# Shaping a nanobody against VapD

The target is the bacterial endoribonuclease VapD: MYAIAFDLDQDMLEQTYHVPSYQNAYGDIKKALEAHGFTRQQGSVYFGDVSKVDAVSCVLAVMDLAKKNPWFAPSVQDIRMLRIEENNDLMPAVRKAVE

The starting nanobody, numbered sequentially along its chain, is: QVQLQESGGGLVQAGGSLRLSCAASGSISTLIIMGWYRQAPGKEREFVAAIFGEVLPLYADSVKGRFTISRDNAKNTVYLQMNSLKPEDTAVYYCAVFLLRGPPYKYWGQGTQVTVSS

Modelled complex:
């Protein structure tokens, strides 16, 4: 399974986004990545549909996102394609620690 | 319009090597990714390898460490060096070219047969 994870520079986003409500940028990213078969998991982490998304899909999705949203390239600090072999829930460990 | 010409397929014994080539022509000035997919009899087409530009290769897990992709942008040609071939690598190999125009634009070659005998 593939994931896309990114980090935005908020100061650059404020300067480059076309309206003062720059938090809308996260909604624009969501729409763009969902159109390529990704689903938001946590914050700025998106998982690709295992039946539709391969490594090429990740690159194309990111390029399409950047092409359609001119504020994205100057605002993104880091963006990664990750291959996920295991996805384990760690909430049981958190709960155990505070018992 | 994009035209793709594949070459380099054939029959080899297990453990052998082949090199595939694919030259792209036509309206390719914004060509983003070149790569290879394969289809074995009775199976769906699967990703093998692709390269963004000349320096960012992407591989399926099944071919990592055995296959090497490279690209000559001046010739718009992608190469797939296939080493340590296994019978499971037997398939028709399709060149694929991706142009980023929303939605993404994909073009396929005619395919070249790779057969790995045990």
């Amino acid at each position: 399974m593939y994931a896309i994870a990114f980090d935005l520079d908020q100061d650059m986003l404020e300067q480059t986004y076309h309206v003062p409500s720059y938090q809308n940028a996260y909604g624009d990213i969501k729409k763009a990545l969902e159109a390529h078969g990704f689903t938001r998991q946590q914050g700025s982490v998106y998982f690709g549909d295992v039946s539709k998304v391969d490594a090429v899909s990740c690159v194309l999705a990111v390029m399409d996102l950047a092409k359609k949203n001119p504020w994205f390239a100057p605002s993104v600090q880091d963006i990664r394609m990750l291959r996920i072999e295991e996805n384990n829930d760690l909430m049981p460990a958190v709960r155990k620690a505070v018992e | 319009q994009v035209q793709l010409q594949e070459s380099g397929g054939g029959l080899v014994q297990a453990g052998g090597s082949l090199r595939l080539s694919c030259a792209a022509s036509g309206s390719i000035s914004t060509l983003i990714i070149m790569g290879w997919y394969r289809q074995a009899p009775g199976k769906e087409r699967e990703f093998v390898a692709a390269i963004f530009g000349e320096v960012l290769p992407l591989y399926a897990d099944s071919v990592k460490g055995r296959f090497t992709i490279s690209r000559d942008n001046a010739k718009n040609t992608v190469y797939l060096q296939m080493n340590s071939l296994k019978p499971e690598d037997t398939a028709v190999y399709y060149c694929a070219v991706f142009l980023l125009r929303g939605p993404p634009y994909k073009y396929w070659g005619q395919g070249t047969q790779v057969t790995v005998s045990s």

Every structure and binding effect described here is computed, not measured.

## The hydrophobic core

Round 1 combines F98->L and G102->T in the nanobody's CDR3, giving a far poorer predicted binder. F98 rests against V56 and L60 on a VapD helix, while G102 only grazes target D64. The variant cannot be placed reliably on the target. Losing the aromatic ring may be responsible, but the two effects cannot be separated.

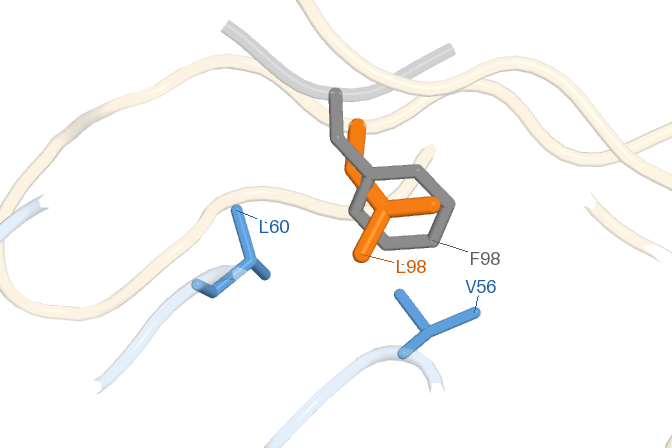
F98->L beside target V56 and L60, with the old side chain in gray, the new one in orange and target residues in blue. These views use one predicted model apiece and draw its polar contacts as dashes; a bond that most other predictions lack is treated as absent in the text.

In round 2, I33->V in CDR1 and R101->L in CDR3 are predicted to destabilize the complex greatly. I33 covers target V56, V59 and L60, whereas R101 has no lasting contact. No trustworthy binding geometry emerges, perhaps because valine is too short to cover that patch. The starting design remains the baseline.

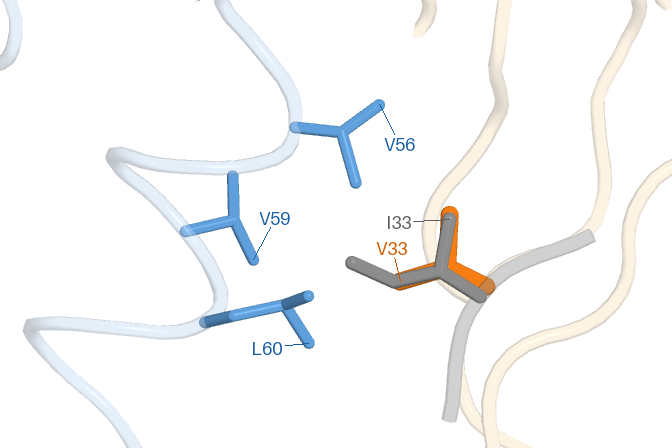
I33->V with target V56, V59 and L60.

## CDR2 and the surface around target M63

Round 3 pairs Y59->W in CDR2 with L100->E in CDR3 and leaves predicted binding about the same. Y59 brushes target Y2, and the tryptophan finds no steady partner. E100 keeps the leucine's contact with target M63 and adds a salt bridge to K67. The cost of stripping water from the charge may offset that gain. Neither mutation is kept.

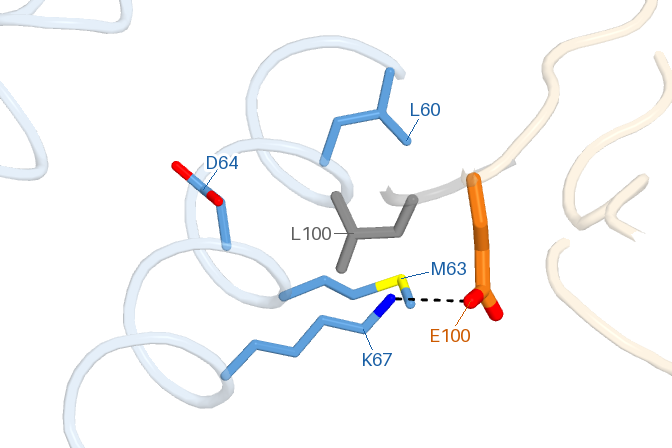
L100->E among target L60, M63, D64 and K67.

Round 4 makes the single CDR2 mutation F52->T, and the result is a better predicted binder. The phenylalanine touches target V59 and M63, while threonine reaches only M63. Elsewhere, nanobody Y37 now presses against target D54, and nanobody L58 against target M81. A smaller side chain may let the surrounding surface settle closer. This design becomes the baseline.

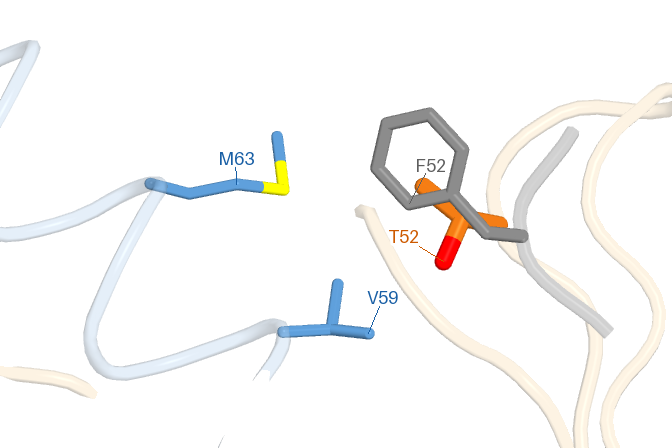
F52->T next to target V59 and M63.

A50->G, the CDR2 mutation of round 5, is predicted to destabilize the complex. Alanine just reaches target V56, glycine makes no steady contact, and nanobody L58 loses target M81. Even a methyl group may help to fill space or restrain the backbone, so A50 stays.

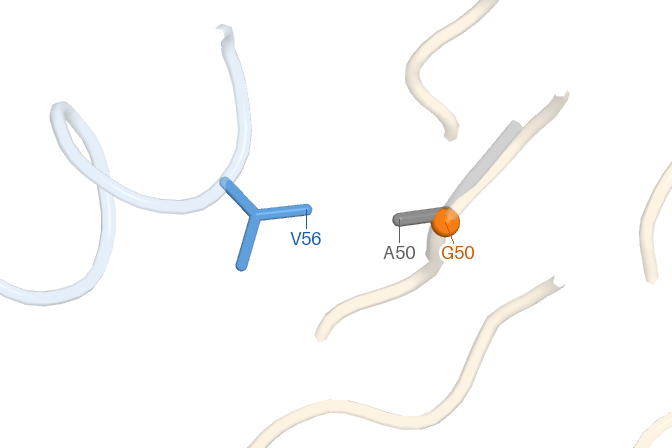
A50->G near target V56.

## CDR1 and the CDR3 rim

Round 6 introduces I32->G in CDR1 and P104->K in CDR3, yielding a poorer predicted binder. In the baseline, I32 lies against target L60 and M63, and P104 against target H36. Neither replacement holds a contact. Nanobody L100 also loses target D64, and nanobody R101 comes up against the like-charged target K67. Lost packing and repulsion could both contribute, and the pair is dropped.

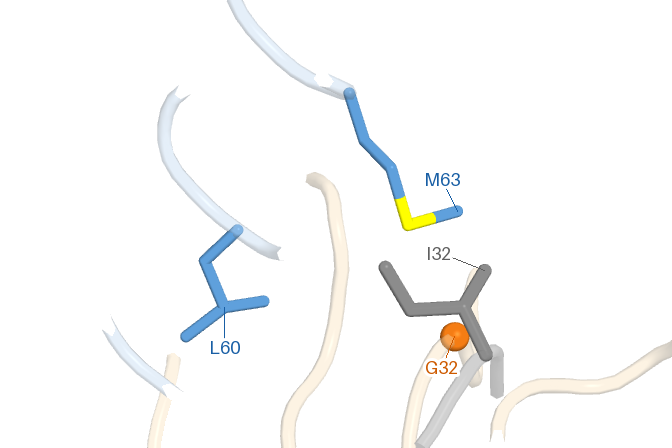
I32->G with target L60 and M63.

With R101->G alone in round 7, predicted binding is essentially unchanged. Neither residue engages VapD steadily, which suggests that this CDR3 side chain adds little to the interface. The baseline keeps its arginine.

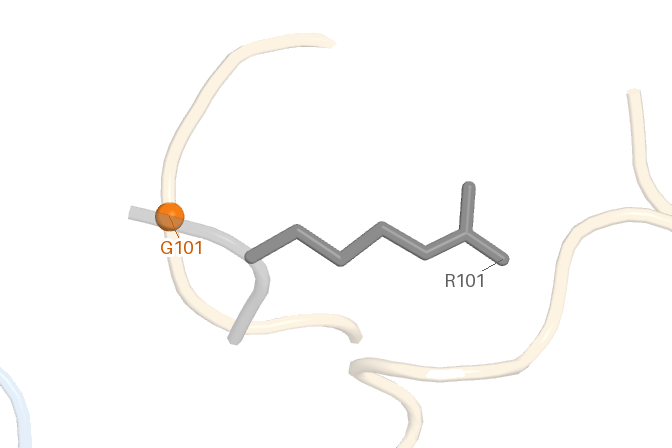
R101->G, with no target residue near enough to be drawn.

Round 8 tries I32->F and I33->F, which together are predicted to destabilize the complex severely. Between them, the isoleucines cover target V56, V59, L60 and M63, and the variant has no dependable placement. Phenylalanine is also hydrophobic, so the likelier trouble is the bulk or shape of one or both rings.

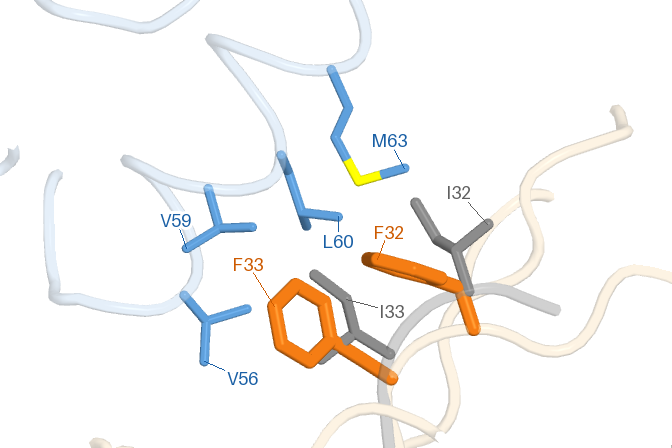
I32->F and I33->F with target V56, V59, L60 and M63.

In round 9, the CDR3 mutations G102->D and P104->I are predicted to stabilize the complex. Where glycine only skims target D64 and K68, D102 lies against K68 and forms a salt bridge with it. I104 trades the proline's contact with target H36 for L60 and D64. Both charge pairing and added coverage of the helix plausibly help, though neither is tested alone. Both mutations join T52 in the baseline.

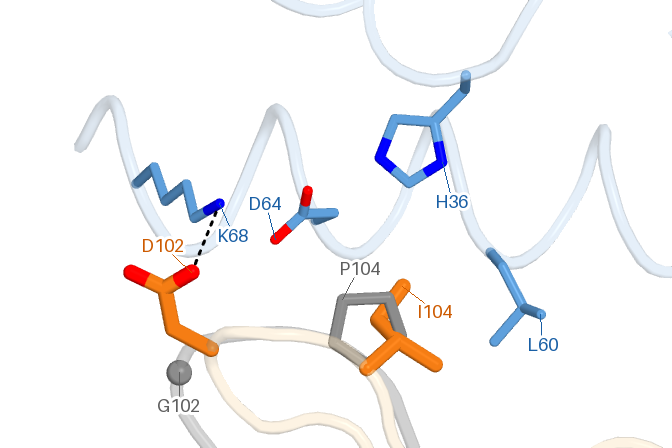
G102->D and P104->I with target H36, L60, D64 and K68.

Round 10 applies L100->I and I104->R and produces a much poorer predicted binder. I100 still touches target M63, D64 and K67, but lacks the leucine's backbone hydrogen bond to K67. R104 gives up target L60 and D64, and nanobody D102 loses its hold on target K68, salt bridge included. The spread of these losses suggests that the loop shifts. The baseline stands.

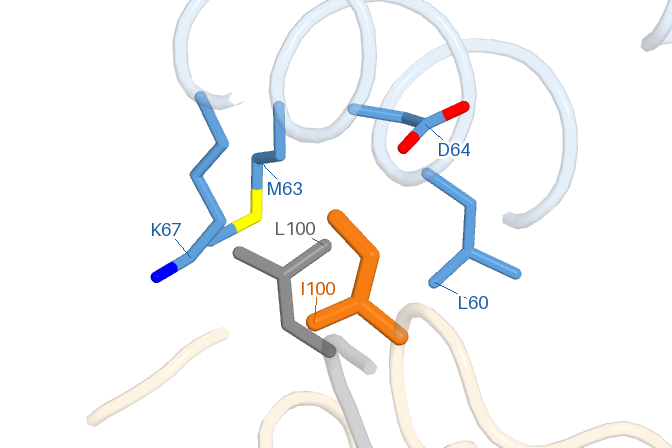
L100->I beside target L60, M63, D64 and K67.

## The loops along the target helix

Round 11 tests T52->H, which is predicted to destabilize the complex. Histidine meets target M63 as threonine does, but nanobody L58 parts from target M81. Both ring-bearing residues at position 52 thus fare worse than threonine, consistent with limited room. T52 is retained.

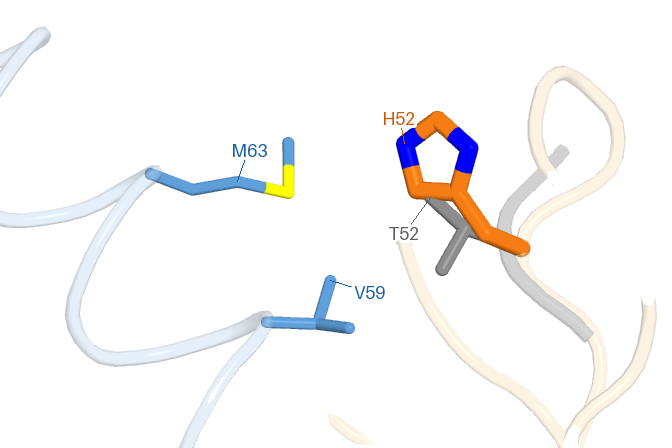
T52->H next to target V59 and M63.

I33->S and D102->L, in round 12, make a far poorer predicted binder. Small, polar serine replaces a side chain nestled among target V56, V59 and L60, and leucine cannot form the aspartate's salt bridge to target K68. Either loss could matter, and there is no reliable model of the complex to distinguish them.

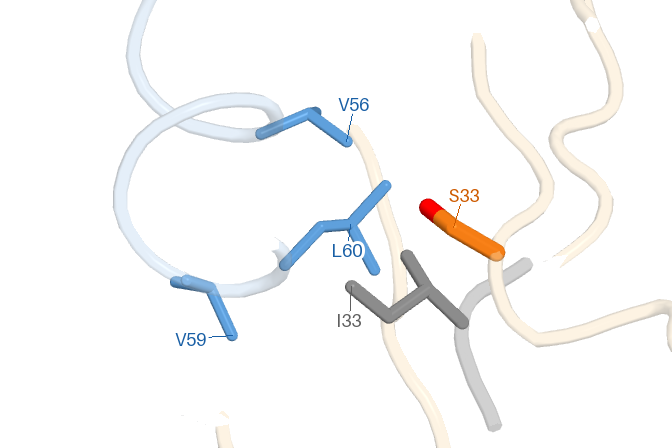
I33->S with target V56, V59 and L60.

Round 13 places L56->R and L58->R in CDR2, and the pair is predicted to destabilize the complex strongly. In the baseline, L56 scarcely reaches target V59, while L58 sits against target A55 and M81. The variant's position on VapD is uncertain, but long, charged side chains probably suit this nonpolar surface badly.

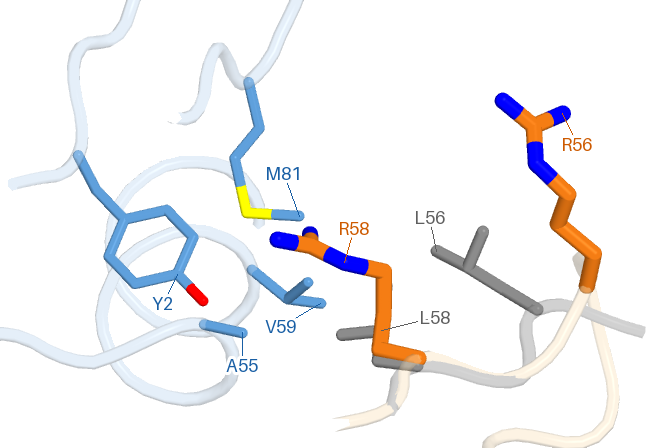
L56->R and L58->R, overlaid on the baseline's pose, with target Y2, A55, V59 and M81.

Round 14 brings together I33->Q and T52->P for a much poorer predicted binder. I33 ordinarily contacts target V56, V59 and L60, and T52 contacts target M63. No convincing arrangement is found for the variant. Glutamine may put an unpartnered amide against the hydrophobic patch, and proline may distort the CDR2 backbone.

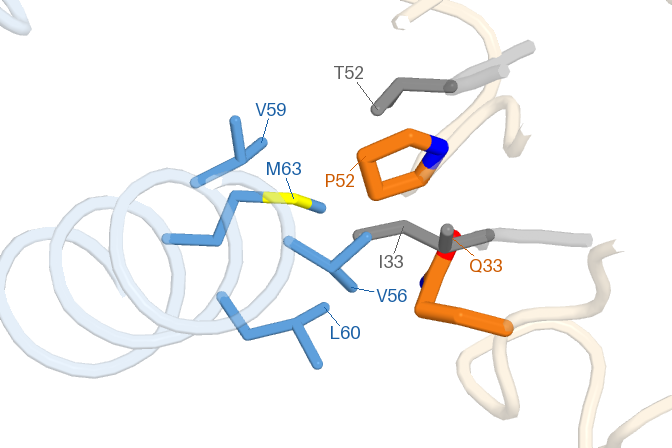
I33->Q and T52->P with target V56, V59, L60 and M63.

In round 15, F98->M and L100->K are predicted to destabilize the complex greatly. F98 covers target V56 and L60, and L100 lies along target M63, D64 and K67. The new contacts cannot be modelled with confidence. Flexible methionine may substitute badly for a flat ring, and lysine may be repelled by target K67.

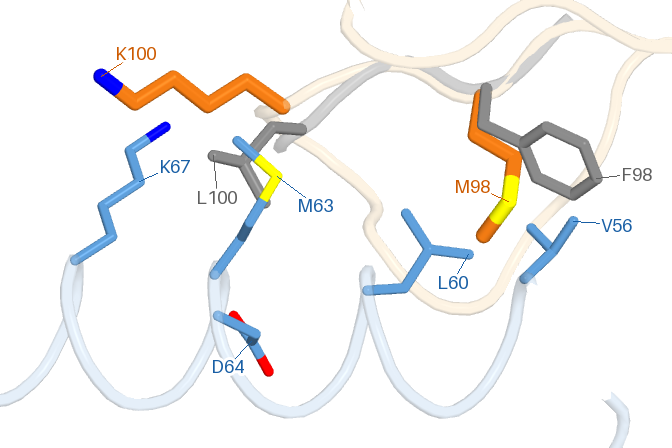
F98->M and L100->K, overlaid on the baseline's pose, with target V56, L60, M63, D64 and K67.

The round 16 variant, with I33->K and F98->W, is a far poorer predicted binder. Both original residues lean on target V56 and L60, and the variant finds no credible fit. A buried charge, an oversized ring or both could explain this. The baseline is still the round 9 design.

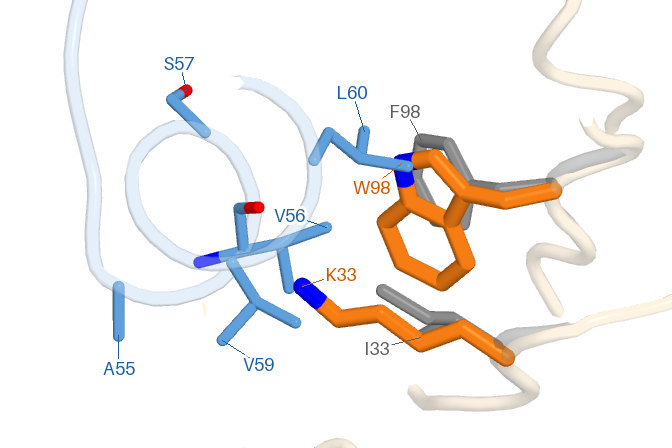
I33->K and F98->W, overlaid on the baseline's pose, with target A55, V56, S57, V59 and L60.

Round 17 combines I32->V in CDR1 with V55->G in CDR2 and gives a better predicted binder. V32 keeps the isoleucine's contact with target M63, and nanobody position 55 has no steady contact before or after. Nanobody L58 gains target V59 and loses M81, while nanobody T52 leaves target M63. These shifts do not clearly explain the gain, though they suggest that the M81 contact is dispensable. Both mutations enter the baseline.

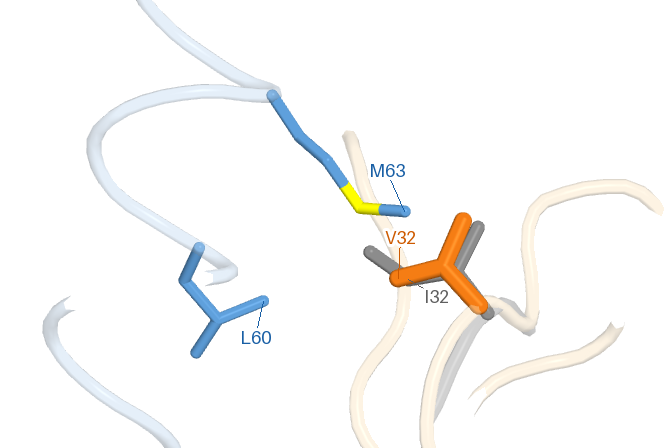
I32->V beside target L60 and M63.

In round 18, L58->I and L100->A are predicted to destabilize the complex severely. L58 spans target A55, V56 and V59, and L100 spans target M63, D64 and K67. The variant cannot be positioned reliably. Isoleucine branches closer to the backbone and may fit less well, while alanine offers much less surface. Neither is kept.

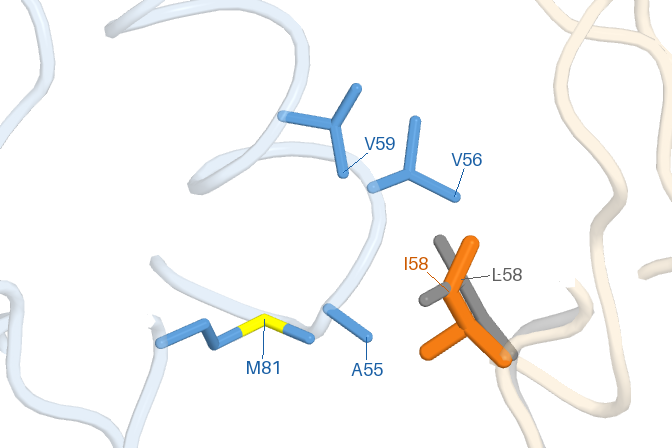
L58->I, overlaid on the baseline's pose, with target A55, V56, V59 and M81.

## The whole interface

The best design overall comes from round 17 and carries I32->V, F52->T, V55->G, G102->D and P104->I. It is a far better predicted binder than the starting nanobody, and its interface is modelled with moderate confidence.

Its sequence is: QVQLQESGGGLVQAGGSLRLSCAASGSISTLVIMGWYRQAPGKEREFVAAITGEGLPLYADSVKGRFTISRDNAKNTVYLQMNSLKPEDTAVYYCAVFLLRDPIYKYWGQGTQVTVSS

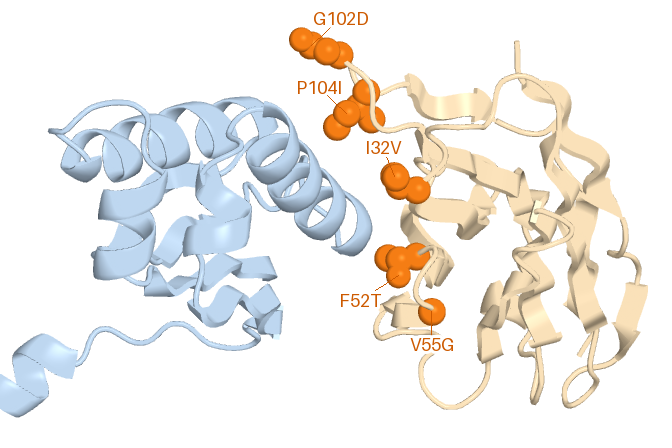
The final complex, with VapD in pale blue, the nanobody in pale orange and side chains that differ from the start as orange spheres.

The predictions favor well-fitted hydrophobic side chains over VapD's helical patch of A55, V56, V59, L60 and M63. The nanobody supplies these through V32, I33, F47, L58, F98, L100 and I104. Around them, polar partners are matched: nanobody Y37 hydrogen-bonds to target D54, the L100 backbone bonds to target K67, and nanobody D61 and D102 form salt bridges with target R83 and K68, respectively. In CDR2, single mutations favor alanine over glycine at position 50 and compact threonine over phenylalanine or histidine at 52.

The predictions argue against disturbing nanobody I33, L58 or F98. Every variant that alters one is a far poorer predicted binder, although each carries two mutations. With the same caveat, they disfavor new positive charges facing the hydrophobic patch or target K67 and K68. Near those lysines, an acidic side chain appears tolerated at nanobody position 100 and is part of a favorable pair of mutations at 102 and 104.